# Reading the interface between a minibinder and a KH domain

A glycine, the one residue with no side chain, sits in a short loop between two helices at this binding site. Around it lie isoleucines, charged side chains and a β-strand. The target is the KH domain of polyribonucleotide nucleotidyltransferase from Acholeplasma laidlawii.

Target sequence: PKVKMIRINPDKIRDVIGAGGKIITQIIEDHNNVKIDIEQDGRVFIMHTDSAWLNKTAAYIESLVREA

The minibinder has 94 residues and meets the target through helices 1 and 4.

Starting sequence: SAAELEDLLFDVAYLMLDIVNEEDDADKVAARIADLMERNGLPDLSRQFLNAVERAKANGEPADTPLDILRIAAKVFRRHLQEARRRDAEARNQ

The two are predicted to dock like this:
Amino acid sequence: PKVKMIRINPDKIRDVIGAGGKIITQIIEDHNNVKIDIEQDGRVFIMHTDSAWLNKTAAYIESLVREA
Amino acid sequence: SAAELEDLLFDVAYLMLDIVNEEDDADKVAARIADLMERNGLPDLSRQFLNAVERAKANGEPADTPLDILRIAAKVFRRHLQEARRRDAEARNQ
């Protein structure tokens, strides 16, 4: 598996998780079962065997926290 | 209150992610998530969640993978939060 790390504002972690986990669940489902590990300091580790899915997921999360 | 419940469900959802990342067996994921709900003072939600998993299996709906179980938990959380918001709105109108 390959790993990509991005950093987000810790205050925006809730926007990635979503109410009741709705958003994080939708991301994993829509992004080919990508694995996402979020540290409380805002580091987000994205893991997948295909780097195309890593890049797509990183871009999506960055866009999501920018809109919030 | 719905706001307090929302914060709690966010915390629980965050921890559910750890379970899904660690465990490959859907039944073990469901058991661990139910236990997590119980430990966080949500026994009624735990029961509703486990019932939802059993209903999905009975209906032939996806319940075979950790992601399937996570999806069911998120749906149950959303419904529970919507009910709490409705109760808060009713209390303000009394």

Every structure and binding effect here is a computational prediction, and none is an experimental measurement. Each mutant is compared with its parent, the best design so far.

## 1. Arg78Asp

Problem: Arg78, on binder helix 4, lies near the target's Lys22, which is also positive. What does replacement with aspartate do?

Solution: Computed binding goes up sharply, and this mutant becomes the parent. Asp78 only grazes Lys22 in this model, so relief of charge repulsion is the likely reason.

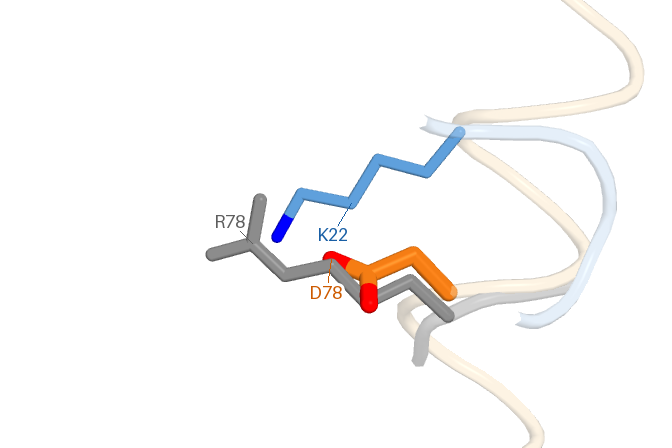
Arg78Asp beside target Lys22, with the old side chain gray, the new one orange and the target's residues blue. The close-ups each come from a single predicted structure, whose polar contacts are dashed; the text follows the consensus of the predictions, so the two can differ.

## 2. Leu17Val

Problem: Leu17, on binder helix 1, rests against target Ile24 and Ile38. How does valine fare here?

Solution: The mutant is a far poorer predicted binder and is dropped. It cannot be placed on the target with confidence. Valine is probably too short to reach both isoleucines, and it also suits helices less well.

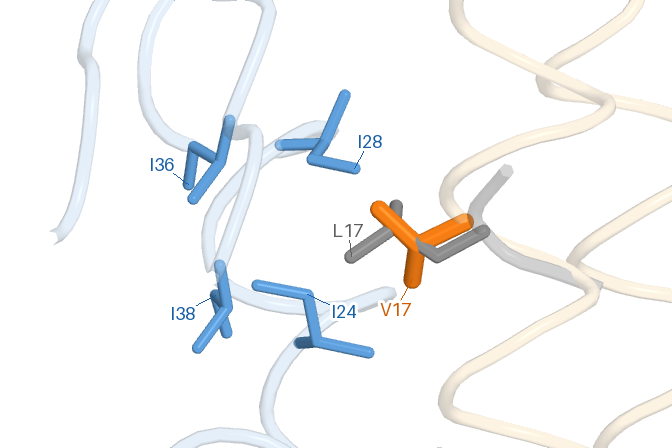
Leu17Val with target Ile24, Ile28, Ile36 and Ile38.

## 3. Leu67Met and Arg71Leu

Problem: On binder helix 4, Leu67 touches target Ile28 and Glu29, while Arg71 forms a salt bridge with that glutamate. What follows when they become methionine and leucine?

Solution: A predicted loss follows, so the parent stays. Met67 keeps only Ile28, and Leu71 meets target Thr25 and Glu29 with no charge to offer. The missing salt bridge may contribute, but the replacements cannot be judged separately.

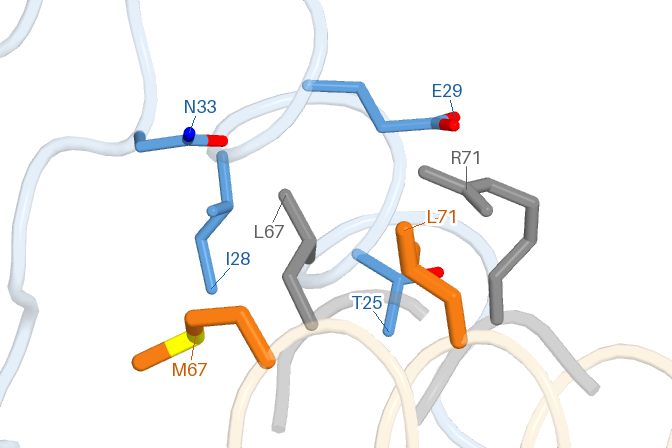
Leu67Met and Arg71Leu with target Thr25, Ile28, Glu29 and Asn33.

## 4. Asp7Pro and Tyr14Phe

Problem: On binder helix 1, Asp7 pairs with target Arg14. Tyr14 lies against target Ile17, Ile38 and Gln40, hydrogen bonding to the backbone of the last two. What happens with proline at 7 and phenylalanine at 14?

Solution: Computed binding goes down, and neither replacement is kept. Phe14 retains the ring contacts and adds target Ile13, but the salt bridge and the hydroxyl's hydrogen bonds vanish. Proline may also disturb the helix, although the pair leaves the cause open.

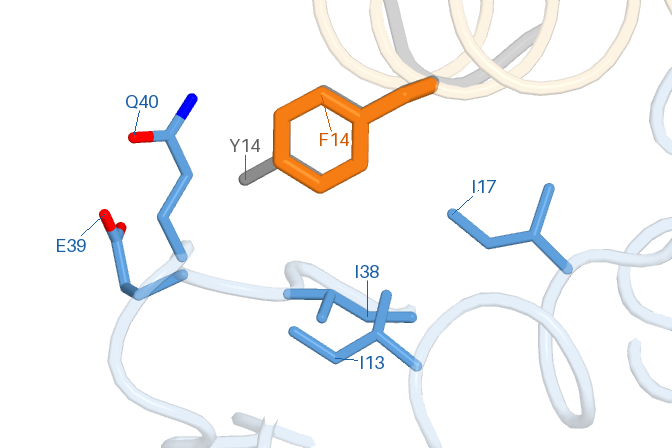
Tyr14Phe with target Ile13, Ile17, Ile38, Glu39 and Gln40.

## 5. Ala13Gly

Problem: Ala13, on binder helix 1, sits against Gly20 of the target loop. What does removing its methyl group do?

Solution: It brings a large predicted gain and a new parent. Gly13 lightly brushes target Ile17, Gly20 and Gly21. Although a few contacts fade elsewhere, binder Leu9 now meets target Ala19 and forms a backbone-to-backbone hydrogen bond with Gly20, which binder Met16 also reaches. The extra room apparently lets the loop settle against the helix.

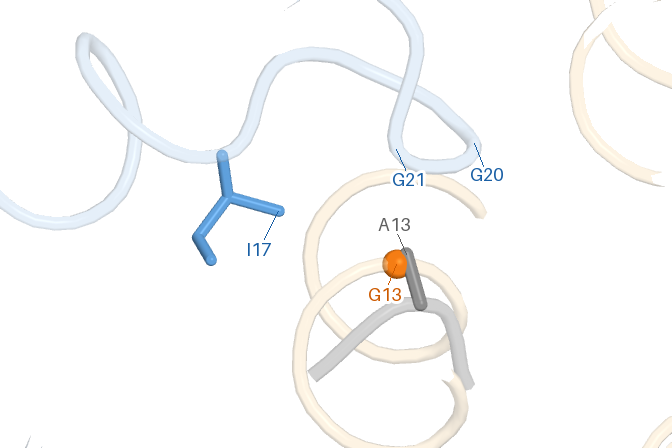
Ala13Gly with target Ile17, Gly20 and Gly21.

## 6. Gly13His

Problem: Binder Gly13 makes only faint contact with target Ile17, Gly20 and Gly21. How does histidine compare?

Solution: Computed binding goes down steeply, and glycine stays. No reliable bound arrangement emerges, plausibly because the ring needs space that the target loop occupies.

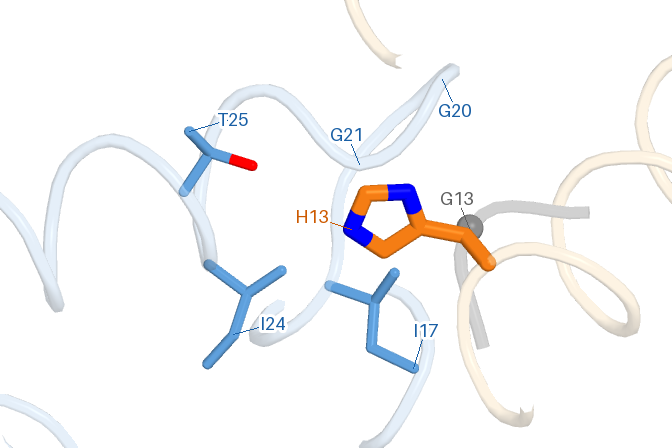
Gly13His with target Ile17, Gly20, Gly21, Ile24 and Thr25.

## 7. Leu17Ala

Problem: Binder Leu17 spans target Ile24 and Ile38. What is the effect of alanine, a small residue that favors helices?

Solution: The predicted loss is large, so leucine remains. Ala17 hardly reaches Ile24 and loses Ile38. Taken with valine, this suggests that nonpolar reach matters more here than helix preference.

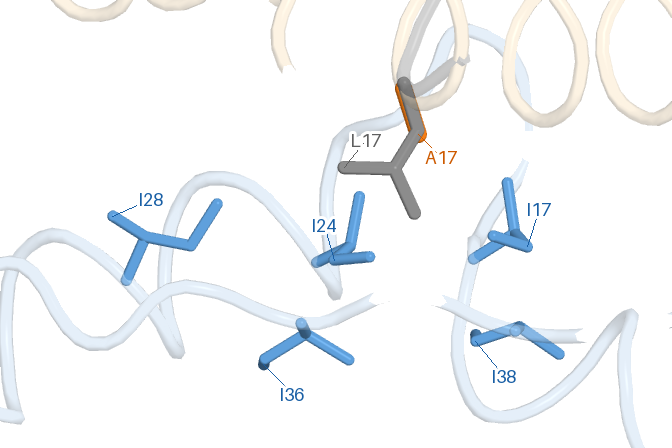
Leu17Ala with target Ile17, Ile24, Ile28, Ile36 and Ile38.

## 8. Leu9Glu

Problem: Binder Leu9 touches target Ala19 and shares a backbone hydrogen bond with Gly20. What does a negatively charged glutamate do here?

Solution: Computed binding is about the same, and the parent stands. Glu9 preserves both interactions, presumably because a backbone bond depends little on the side chain.

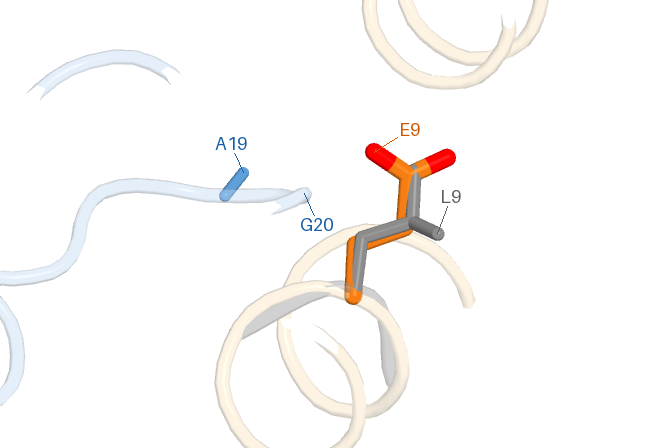
Leu9Glu with target Ala19 and Gly20.

## 9. Ala74Trp

Problem: Ala74, on binder helix 4, contacts target Thr25. What comes of giving it tryptophan's broad ring system?

Solution: This is a much poorer predicted binder, and it is set aside. Its position on the target is uncertain, but the ring is probably too bulky for the gap between the helices.

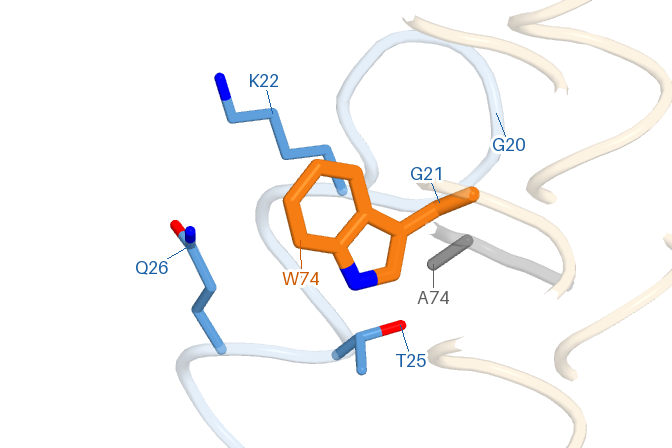
Ala74Trp with target Gly20, Gly21, Lys22, Thr25 and Gln26.

## 10. Asp18Lys and Phe77Ala

Problem: Asp18, on binder helix 1, lies near the similarly charged target Asp37. Phe77, on helix 4, leans on target Gly20. How do lysine at 18 and alanine at 77 fare?

Solution: The mutant is a better predicted binder, and both replacements carry forward. Lys18 forms salt bridges with target Asp37 and Glu39 and hydrogen bonds to the Ile38 backbone, while Ala77 scarcely meets Gly20. Ending the repulsion may help, as may trimming bulk beside the loop, but their shares are unknown.

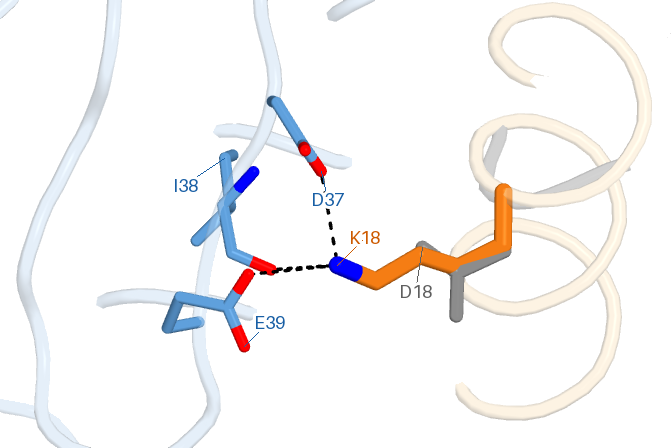
Asp18Lys with target Asp37, Ile38 and Glu39.

## 11. Tyr14Phe and Ala74Phe

Problem: Binder Tyr14 nestles among target Ile13, Ile17, Ile38 and Gln40, bonding to the Ile38 backbone, and binder Ala74 touches target Thr25. What if both become phenylalanine?

Solution: A large predicted loss leaves the parent in place. Phe14 keeps its neighbors without the hydrogen bond, and Phe74 meets target Gly21 and Ile24 instead of Thr25. Binder Leu9 and Met16 lose their hold on the loop. Bulk at 74 may pry it away, which would fit the tryptophan result, though neither replacement is isolated here.

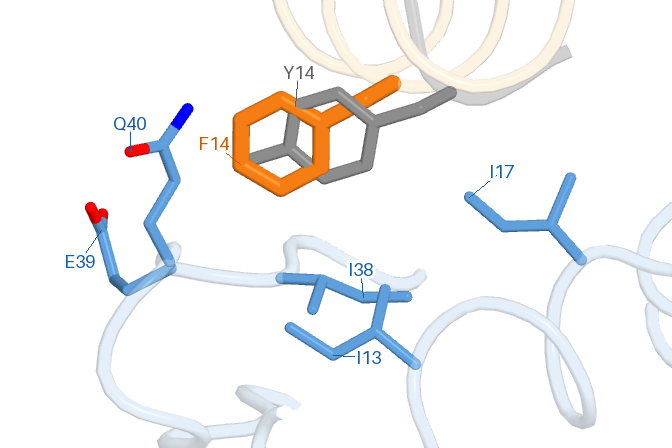
Tyr14Phe with target Ile13, Ile17, Ile38, Glu39 and Gln40.

## 12. Asn21Thr

Problem: Asn21, on binder helix 1, touches target Lys35 and hydrogen bonds with both it and the Ile36 backbone. How does threonine compare?

Solution: Predicted binding holds roughly steady, and the parent is retained. Thr21 still touches Lys35 but makes neither bond. Those bonds may add little over bonding to water.

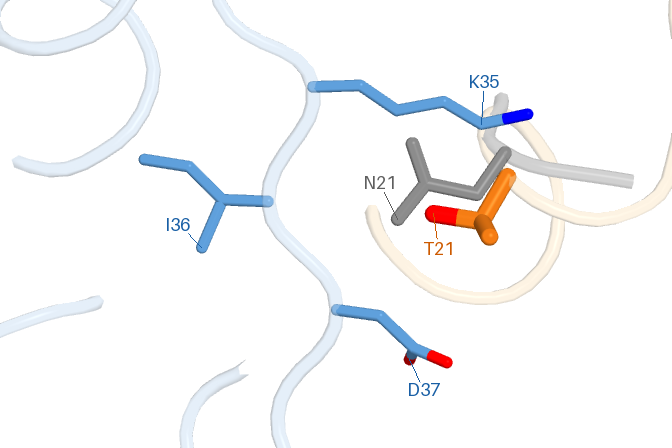
Asn21Thr with target Lys35, Ile36 and Asp37.

## 13. Leu67Gln and Arg79Asp

Problem: On binder helix 4, Leu67 now contacts target Ile28 and Asn33, while Arg79 has no lasting target partner. What happens when they become glutamine and aspartate?

Solution: There is no clear predicted gain or loss, so neither is adopted. Gln67 just skims Asn33, and Asp79 makes no consistent contact. The leucine's packing seems dispensable, unless the replacements offset each other.

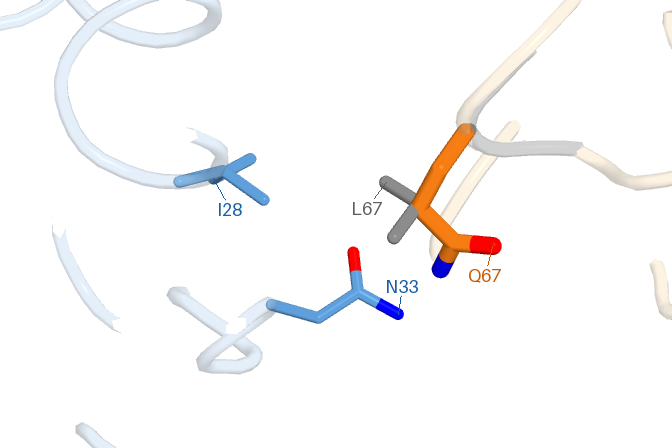
Leu67Gln with target Ile28 and Asn33.

## 14. Phe10Val

Problem: Phe10, on binder helix 1, covers target Arg14, Gly18 and Ala19. What does the smaller valine do?

Solution: The mutant is a comparable predicted binder, and the parent stays. Val10 loses Gly18 but keeps Arg14 and Ala19, which appears to be enough.

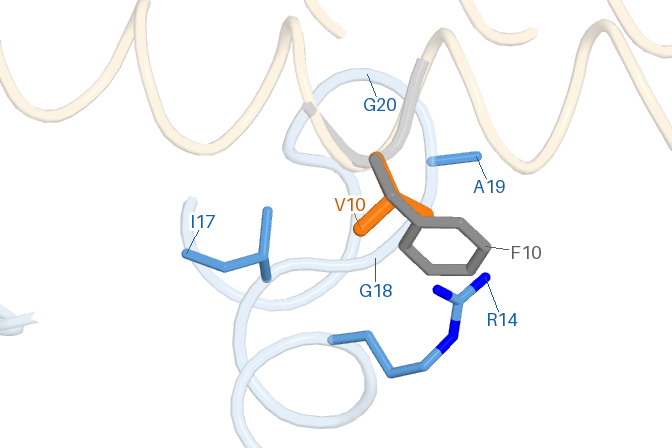
Phe10Val with target Arg14, Ile17, Gly18, Ala19 and Gly20.

## 15. Leu9Met

Problem: Binder Leu9 adjoins target Ala19, with its backbone bonded to Gly20. How does flexible methionine fare?

Solution: Computed binding hardly moves, so leucine is kept. Met9 maintains both interactions and also lies against Gly20, while binder Arg71 loses its salt bridge to target Glu29. Again, the backbone seems to matter more than the side chain.

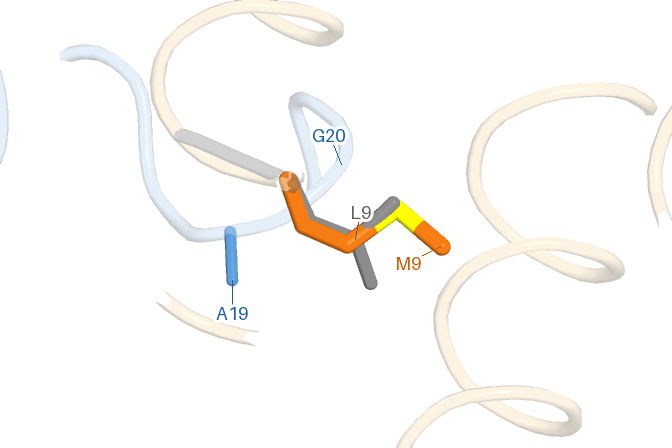
Leu9Met with target Ala19 and Gly20.

## 16. Lys18Asn

Problem: Binder Lys18 pairs with target Asp37 and Glu39 and bonds to the Ile38 backbone. What follows from a neutral asparagine?

Solution: Predicted binding is essentially unchanged, and lysine remains. Asn18 keeps only a slight touch on Asp37. The earlier gain therefore probably owes more to removing Asp18, to Phe77Ala, or to both than to the salt bridges.

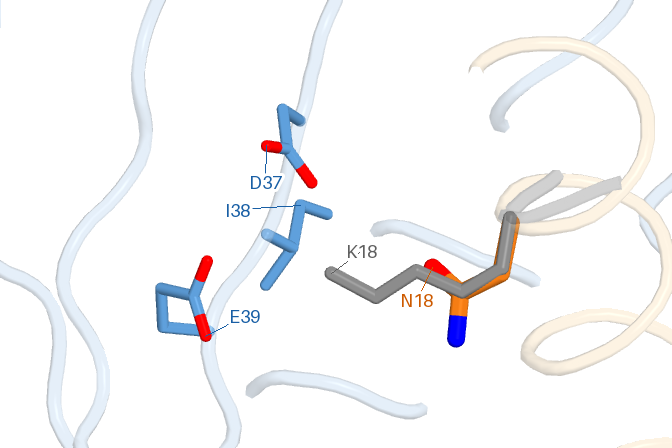
Lys18Asn with target Asp37, Ile38 and Glu39.

## 17. Phe10Leu and Tyr14Phe

Problem: Binder Phe10 meets target Arg14, Gly18 and Ala19. Binder Tyr14 meets target Ile13, Ile17, Ile38 and Gln40 and bonds to the Ile38 backbone. What do leucine at 10 and phenylalanine at 14 do?

Solution: Computed binding stays about level, and the parent stands. Both residues keep their neighbors, though the hydrogen bond disappears. The hydroxyl thus looks optional, pointing to Asp7Pro and Ala74Phe as the likelier causes of the losses in mutants 4 and 11.

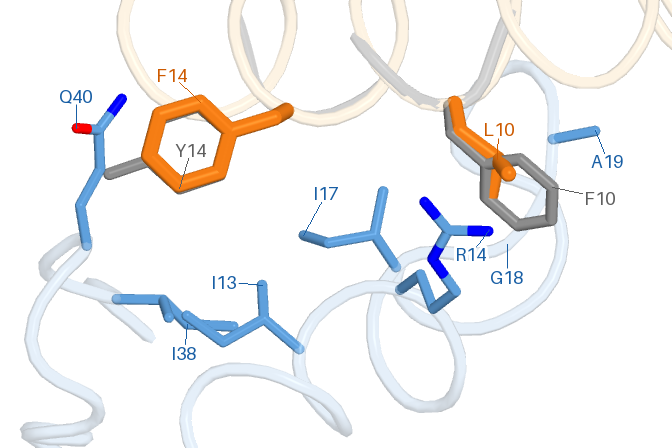
Phe10Leu and Tyr14Phe with target Ile13, Arg14, Ile17, Gly18, Ala19, Ile38 and Gln40.

## What this target wants from a binder

The best design is mutant 10, which carries Ala13Gly, Asp18Lys, Phe77Ala and Arg78Asp. It is a far better predicted binder than the start, with a confidently modelled interface.

Final sequence: SAAELEDLLFDVGYLMLKIVNEEDDADKVAARIADLMERNGLPDLSRQFLNAVERAKANGEPADTPLDILRIAAKVADRHLQEARRRDAEARNQ

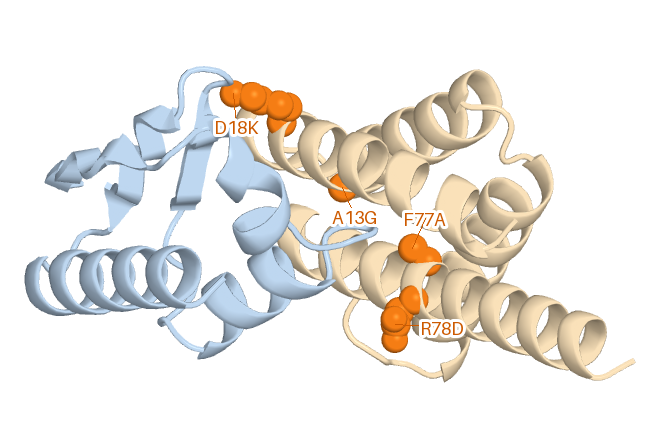
The final complex, with the target pale blue, the binder pale orange and side chains that differ from the start as orange spheres.

The predictions favor a close fit around the target's Gly20 loop and Thr25, with glycine at binder position 13 and a small residue, alanine, at 74. They favor leucine at 17 to reach target Ile24 and Ile38. An aromatic ring at 14 covers the neighboring isoleucines, and either tyrosine or phenylalanine appears to serve.

For charge, they favor aspartate at binder position 78, which forms a salt bridge with target Lys22 in the final model, and accept lysine or asparagine at 18. Binder Asp7 and Arg71 are reasonable to keep opposite target Arg14 and Glu29, though the evidence comes from paired replacements. Binder positions 9, 10 and 21, and probably 67 and 79, are more tolerant.

The predictions argue against bulk at binder positions 13 and 74, a shortened side chain at 17, a positive charge facing target Lys22 and, less certainly, proline at 7 or a negative charge facing target Asp37.